Interviewer: How does a small protein grip a surface where arginines and acidic side chains surround a few hydrophobic groups and some exposed backbone? That is the problem at this site on a DNA methyltransferase from a Chloroflexota bacterium.

The target sequence is: MVVRRRTRTGTAAASRGSAPEILGCIRTIPRGCVMSYGDIAACAGAASPRQVGSLLAGTDHAVPWHRVVHADGSLAAPDHERQRQMLMAEGVRFRGSRVDMASCRHRPSSDG

The starting minibinder, 70 residues long, is: SPSYKIYIVRLPGEVEIVQVYAPKGIFVSVVDDDELMVAVAEDKVPAEPFKVKVIDKNGNERIIEIDPNQ

Modelled complex:
Amino acid sequence: MVVRRRTRTGTAAASRGSAPEILGCIRTIPRGCVMSYGDIAACAGAASPRQVGSLLAGTDHAVPWHRVVHADGSLAAPDHERQRQMLMAEGVRFRGSRVDMASCRHRPSSDG
Amino acid sequence: SPSYKIYIVRLPGEVEIVQVYAPKGIFVSVVDDDELMVAVAEDKVPAEPFKVKVIDKNGNERIIEIDPNQ
């Protein structure tokens, strides 16, 4: 993988979690799998979980945003039932109101 | 909380979708480069086929028609 700096201007080091990197990580989540906000942040290279949440709140990104959940499997979207039914349609298993993270948590490549 | 009807629509031709526009009450998640997962509250499902617009990475627009009764 050709690793490229995500920052261009010498601004604070927080720029490594750019929107393109975050969205790229989310695009890699396979059907029937999920990642947590923290998993996405680690994948995108130092992006905070909060930054991932703020980006997805924009709602105009063409990514499988329904596959992003909290680390404990709880749902984060404003309409939990919508996210739940989207995930269930893909075969994601639940334990009560939480995603069964052990059965479907995706582990992306560490070279991203 | 409402029940949702879920539609899965795969686009032909190996597109890479970068933007989606949907009518109010139509919620879309894009999976892979070429598939839409569309959620509509059951009491808001349109009676007629409805449309979602996608923009690919080259800026080309495509209109996707969804049959609510398939």

Designer: Every structure and outcome here comes from computation, not measurement. At the start, the binder's third strand, from Phe27 to Val31, hydrogen bonds to the backbone of target Val63 and Trp65, with binder Ser29 also bonding to target His66. On the fourth strand, Met37 and Ala39 rest against target Met86, and Glu35 pairs with target Arg31. Binder Tyr4 lies against target Asp79, Glu81 and Arg82.

Interviewer: How does the candidate Ile8Arg/Asp34Asn fare?

Designer: It outperforms the start in silico and becomes the baseline, the design that new edits build on. Ile8 has no stable contact, whereas the longer Arg8 hydrogen bonds to the backbone of target Ala89, despite bringing positive charge near target Arg31. Binder Ser1 also settles against target Glu81. Position 34 makes no lasting contact either way. The new bond may help, but the two edits are not separated.

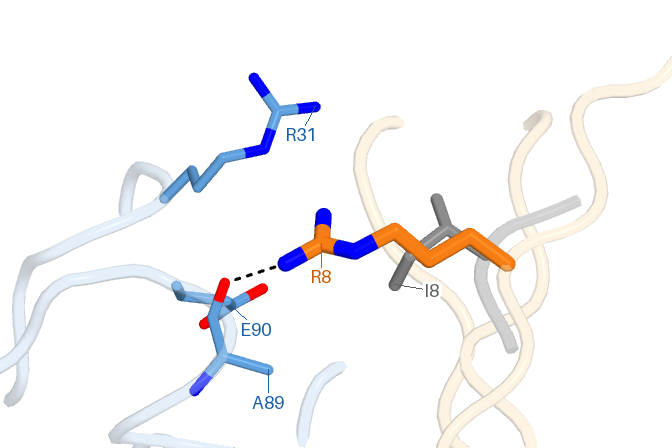
Ile8Arg is shown near target Arg31, Ala89 and Glu90, with the old side chain gray, the new one orange and target residues blue. In every panel, a dashed line is a polar contact in that particular model; a bond that most other predictions lack is treated as absent in the text.

Interviewer: What about Asp33Trp/Ala39His?

Designer: That scores far below the baseline, and no reliable bound arrangement emerges. Asp33 only grazes target Arg27, while Ala39 sits against target Arg82 and Met86. A histidine ring may not fit where a methyl group does, though the loop tryptophan could also be responsible.

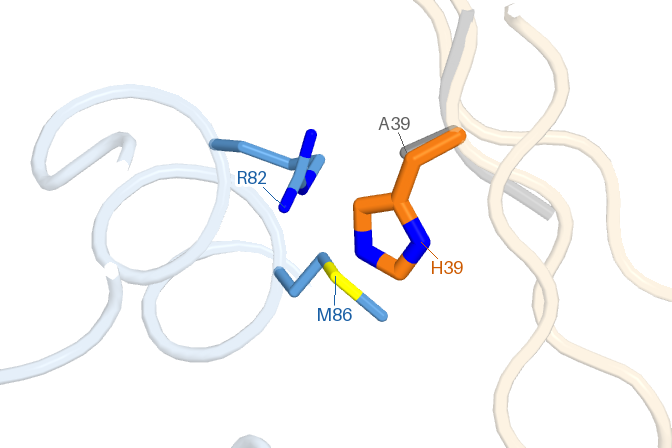
Ala39His, laid onto the earlier design's pose, is shown with target Arg82 and Met86.

Interviewer: And Ser1Gly/Phe27Tyr?

Designer: It underperforms in silico. Tyr27 keeps phenylalanine's contact with target Arg82 and adds a hydrogen bond to it, while Gly1 loses serine's contact with target Glu81. An extra hydrogen bond does not guarantee a better design, although which edit costs more is unclear.

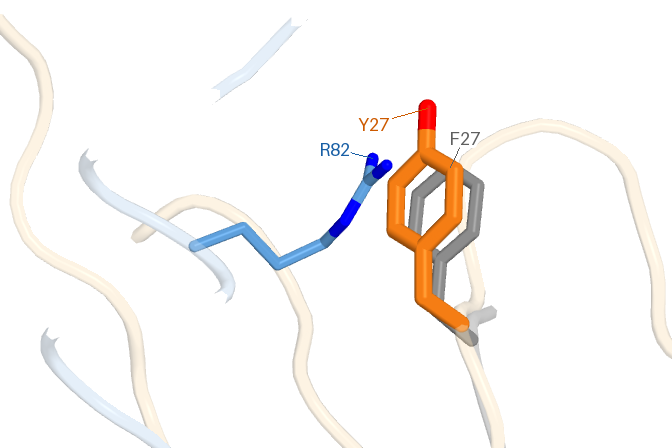
Phe27Tyr is shown beside target Arg82.

Interviewer: What does Met37Ile do alone?

Designer: The candidate scores below the baseline. Methionine's long, flexible chain spans target His66, Met86 and Glu90, whereas the shorter, branched isoleucine reaches only Met86. The salt bridges from binder Asp32 and Glu35 to target Arg31 disappear too. I infer that being hydrophobic is not enough here, and that reach matters.

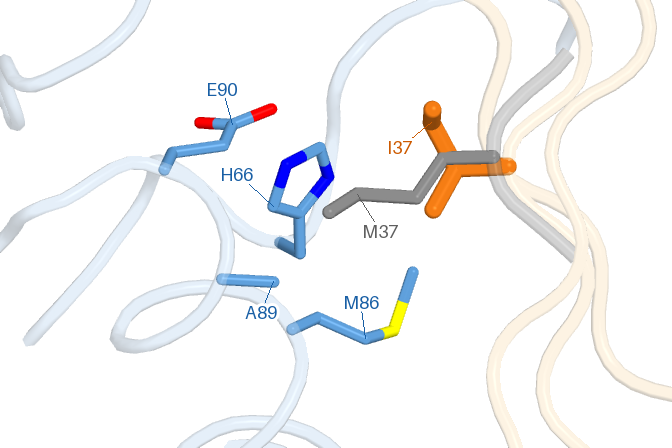
Met37Ile is shown with target His66, Met86, Ala89 and Glu90.

Interviewer: How about Phe27Lys/Val31Trp?

Designer: It underperforms badly in silico, leaving no trustworthy model of the complex. In the baseline, Phe27 lies against target Arg82 and Val31 against target Arg67. Lysine would put like charge beside the first arginine, and tryptophan considerable bulk beside the second. Either could be disruptive.

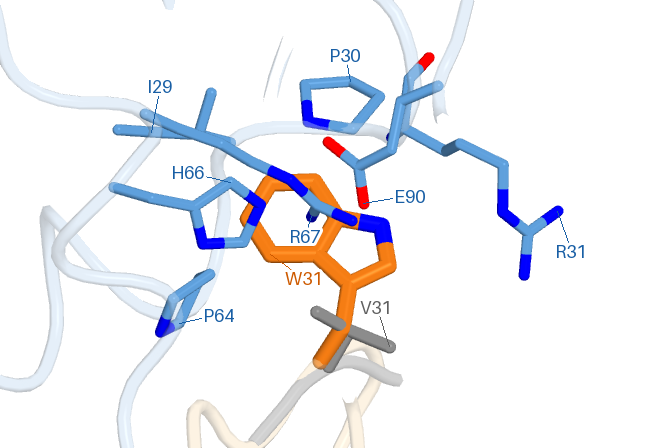
Val31Trp, laid onto the earlier design's pose, is shown with target Arg31, Pro64, His66, Arg67 and Glu90.

Interviewer: Suppose the edits are Val30Lys/Met37Ile.

Designer: That pair scores far below the baseline. Lys30 still touches target Ala62 but lacks valine's backbone hydrogen bond to target Val63, and Ile37 again reaches only target Met86. Binder Ile6 gains contact with target Gln85 and Ala89, while Ser1 and Arg8 lose their holds. Since Met37Ile alone costs less, the lysine appears to add harm, perhaps by unsettling the strand near the target's arginines.

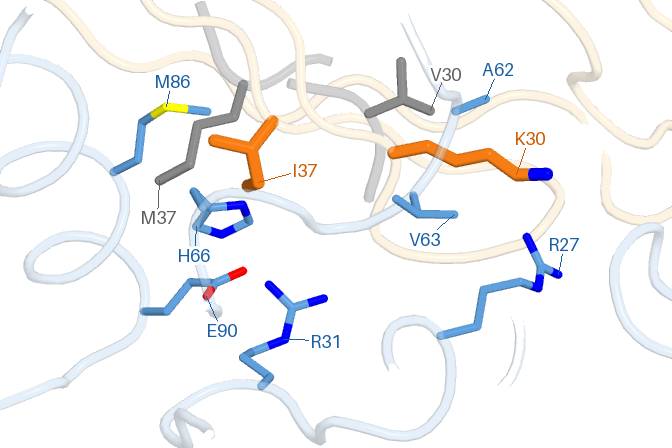
Val30Lys and Met37Ile are shown with target Arg27, Arg31, Ala62, Val63, His66, Met86 and Glu90.

Interviewer: What happens with Ser1Arg/Asp32Trp?

Designer: It falls far below the baseline's score, with no dependable placement on the target. The edits replace Ser1, which touches target Glu81, and Asp32, which forms a salt bridge with target Arg31. Together they make the binder more positive, which may suit this arginine-rich surface poorly.

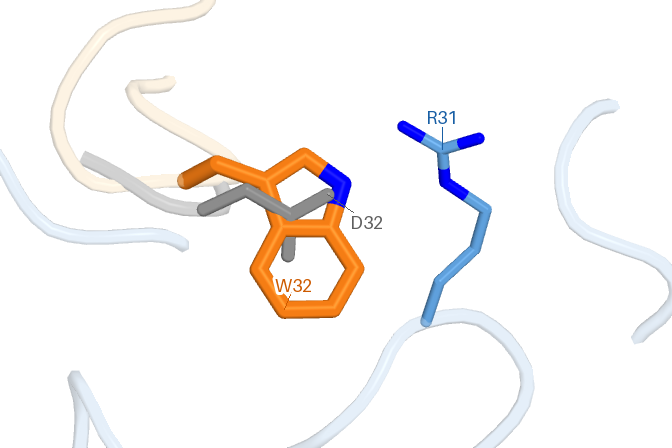
Asp32Trp is shown near target Arg31.

Interviewer: And Ser29Glu/Asp32Ala?

Designer: This candidate underperforms heavily in silico, and its position on the target is uncertain. Ser29 normally nestles against target Trp65 and His66, hydrogen bonding to His66 and to the backbone of Val63 and Trp65. A longer, charged glutamate probably cannot reproduce that close fit. Alanine also removes the acid that pairs with target Arg31, so the blame is unresolved.

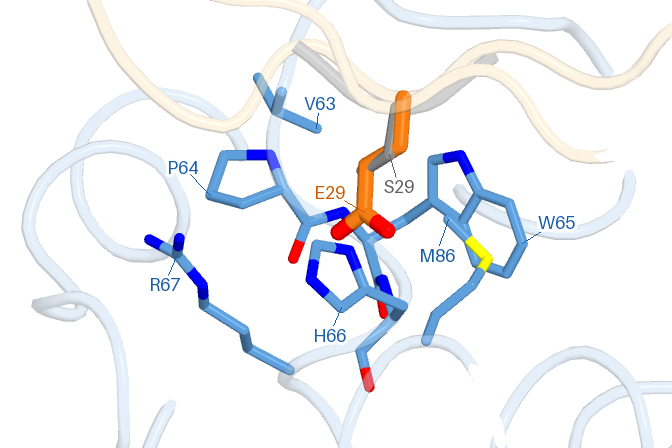
Ser29Glu, laid onto the earlier design's pose, is shown with target Val63, Trp65, His66, Arg67 and Met86.

Interviewer: Where does Asp32Phe/Met37Gln land?

Designer: It scores far below the baseline and yields no convincing complex. Glutamine has roughly methionine's length but would bring a polar amide against target Met86, and phenylalanine cannot form a salt bridge with target Arg31. Position 37 may need hydrophobicity as well as reach, though this pair cannot establish that.

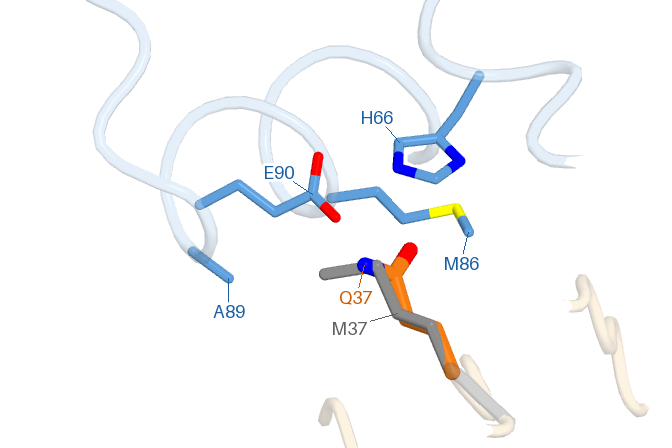
Met37Gln, laid onto the earlier design's pose, is shown with target His66, Met86, Ala89 and Glu90.

Interviewer: What of Ile17Asp/Phe27Trp?

Designer: In silico it underperforms by a wide margin, without a credible binding arrangement. Ile17 only brushes target Ala62, but aspartate is a poor strand former and might disturb the binder's own sheet. Tryptophan might also be too large for phenylalanine's place against target Arg82.

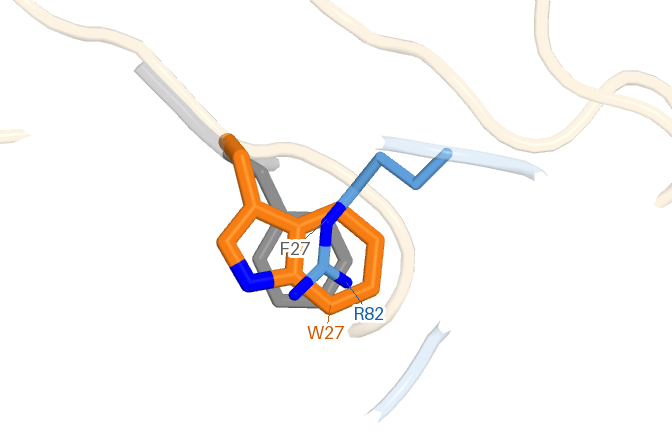
Phe27Trp, laid onto the earlier design's pose, is shown beside target Arg82.

Interviewer: How does Glu35Thr do?

Designer: It scores below the baseline. Threonine is short and neutral, and makes no stable contact in place of glutamate's salt bridge to target Arg31. Binder Asp32 loses its bridge to that arginine as well, and Met37 slips off target His66. The cost may come from the lost charge or from this wider loosening.

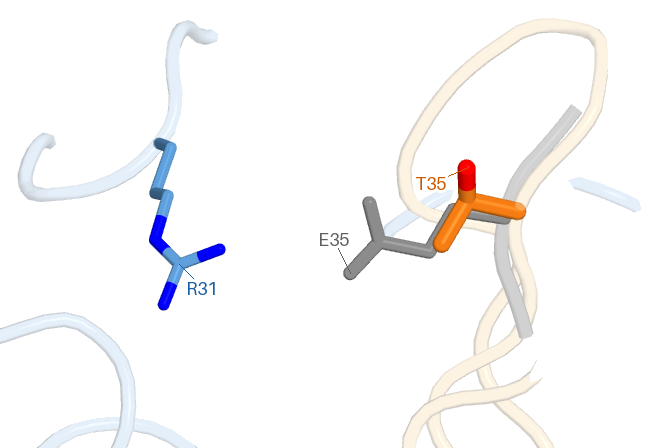
Glu35Thr is shown near target Arg31.

Interviewer: And Pro2Leu/Asp32Ser?

Designer: It underperforms sharply in silico, and the complex cannot be modelled with confidence. Pro2 merely skims target Glu81, while Asp32 pairs with target Arg31. Replacing Asp32 has now accompanied a large drop with both bulky and small residues. That points to the aspartate itself, though a second edit is always present.

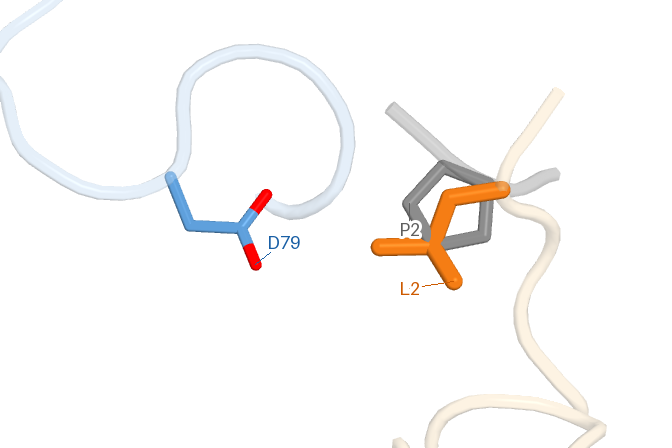
Pro2Leu is shown near target Asp79.

Interviewer: What if the combination is Pro2Leu/Phe27Gln?

Designer: That scores about level with the baseline, which stays in place. Leu2 makes no steady contact. Gln27 keeps the contact with target Arg82, hydrogen bonds to it and also reaches target Trp65, so an aromatic ring seems optional. Meanwhile, binder Ser1, Arg8 and Asp32 lose their interactions. Leucine's acceptability here casts more suspicion on Asp32Ser, yet the Asp32 bridge to target Arg31 looks dispensable, so that aspartate may matter for overall charge or loop shape.

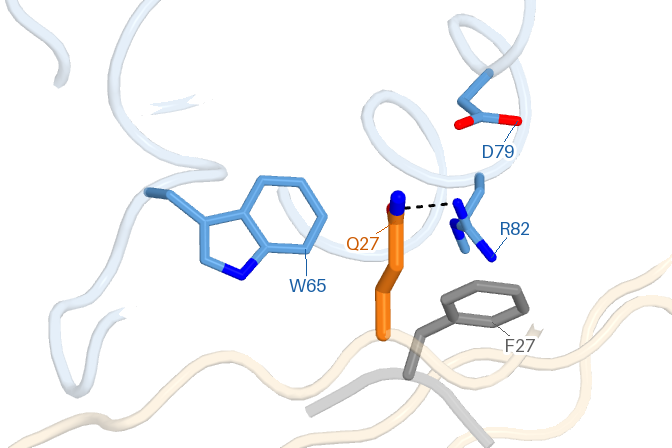
Phe27Gln is shown with target Trp65, Asp79 and Arg82.

Interviewer: How does Val28Ile/Val31Ala compare?

Designer: It scores above the baseline and replaces it, so both edits carry forward. Ile28 keeps the backbone hydrogen bond to target Trp65. Where Val31 presses on target Arg67, Ala31 only lightly touches target Pro64, His66, Arg67 and Glu90. Binder Ile6 gains contact with target Gln85, and Ser29 with target Met86, which Ala39 no longer touches. A smaller residue may let the strand settle better, but Ile28 could contribute too.

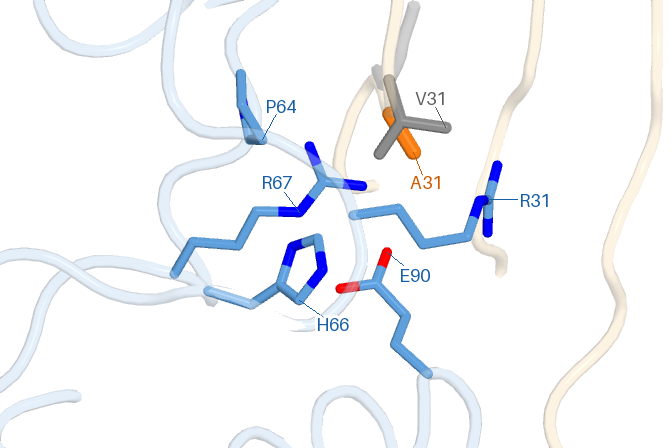
Val31Ala is shown with target Arg31, Pro64, His66, Arg67 and Glu90.

Interviewer: From there, what does Gln19His/Ala31Ile give?

Designer: It scores far below the new baseline. Binder position 19 hardly meets target Ala62 with either side chain. Ile31 makes firmer contact with target His66 and Arg67 than alanine does, but that bulk may keep the rest of the strand from seating well. A cost from the histidine remains possible.

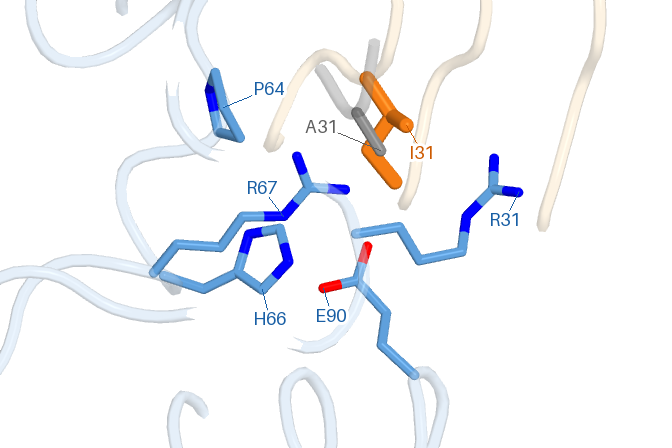
Ala31Ile is shown with target Arg31, Pro64, His66, Arg67 and Glu90.

Interviewer: And Ala31Gln by itself?

Designer: It underperforms greatly in silico. Gln31 lies against target Arg67 and hydrogen bonds to it, and binder Ala39 regains target Met86. However, the Ile6 contact with target Gln85 and the Ser29 contact with target Met86 both vanish. This single edit supports the inference that binder position 31 should be small, which also fits the valine, isoleucine and tryptophan results.

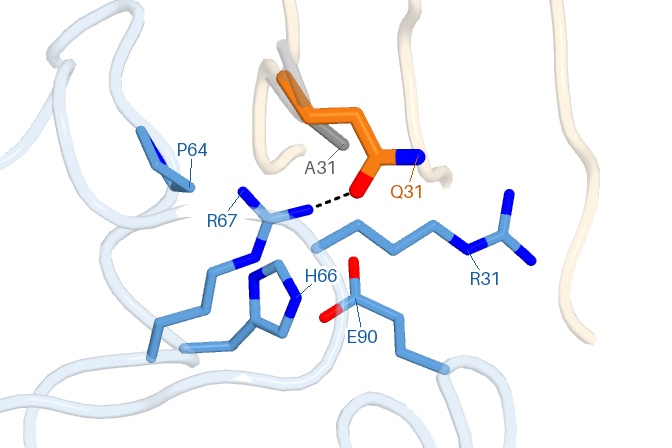
Ala31Gln is shown with target Arg31, Pro64, His66, Arg67 and Glu90.

Interviewer: What is the result for Gly25Asp?

Designer: It outperforms the baseline in silico and is carried forward. Neither residue at this loop position makes a stable contact, and binder Glu35 even loses its salt bridge to target Arg31, so the contacts do not explain the gain. Added negative charge or a less flexible loop might. It also suggests that Glu35Thr costs something beyond that one bridge.

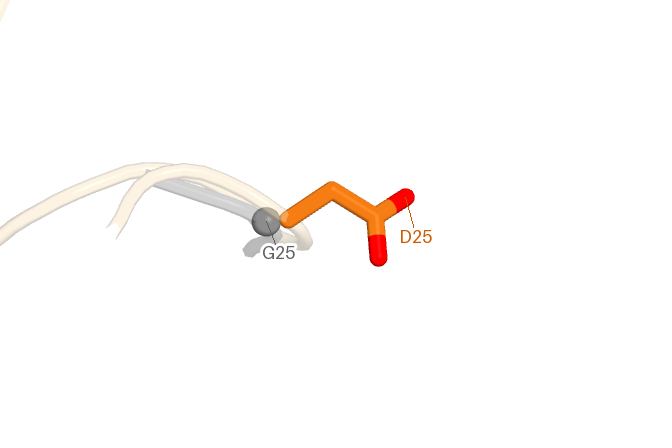
Gly25Asp is shown with no target residue close enough to be drawn.

Interviewer: How about Ser1Ala/Ile17Phe?

Designer: That candidate scores far below the baseline. Ala1 loses serine's faint contact with target Glu81, and Phe17, like isoleucine, just skims target Arg27 and Ala62. New backbone hydrogen bonds link binder Val18 to target Ala62 and binder Val20 to target Asp60, while Ser29 leaves target Met86. The binder may have shifted, but these contacts do not clearly account for so large a drop.

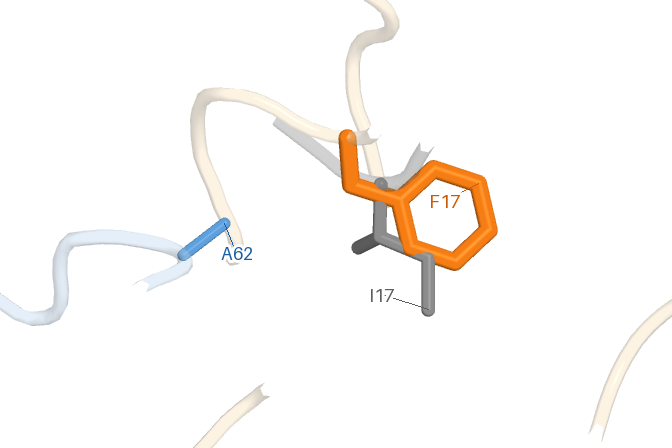
Ile17Phe is shown near target Ala62.

Interviewer: Which design comes out best overall?

Designer: The one carrying Ile8Arg/Gly25Asp/Val28Ile/Val31Ala/Asp34Asn. It scores far above the start, and its interface is predicted with confidence.

Its sequence is: SPSYKIYRVRLPGEVEIVQVYAPKDIFISVADDNELMVAVAEDKVPAEPFKVKVIDKNGNERIIEIDPNQ

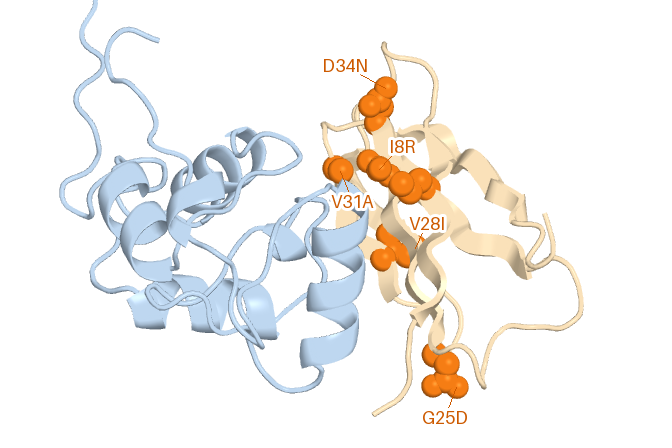
The whole final complex is shown with the target pale blue, the binder pale orange and side chains that differ from the start as orange spheres.

Interviewer: So what does this target want from a binder?

Designer: The predictions favor a closely seated strand. Binder Ile28 bonds through its backbone to target Trp65, a small hydroxyl side chain at Ser29 bonds to target Val63, Trp65 and His66, nonpolar Val30 covers target Ala62, and binder position 31 stays as small as alanine. Alongside, they favor long, hydrophobic Met37 across target His66, Met86 and Glu90, with a compact Ala39 and either phenylalanine or possibly glutamine at position 27 against target Arg82.

On the first strand, Tyr4 offers a ring and a hydrogen bond to target Asp79, Ile6 rests on target Gln85 and Met86, and Arg8 reaches the backbone of target Ala89. Acids appear welcome around the rim: in the final model, binder Glu16 and Asp33 pair with target Arg27, and Asp32 with target Arg67. Glu35 and Asp25 are favored too, for less clear reasons.

The predictions argue against bulk at binder position 31, lysine at 30 and isoleucine at 37, and more tentatively against enlarging Ser29 or Ala39 or replacing Asp32. They give no reason to chase an extra hydrogen bond at the expense of the overall fit.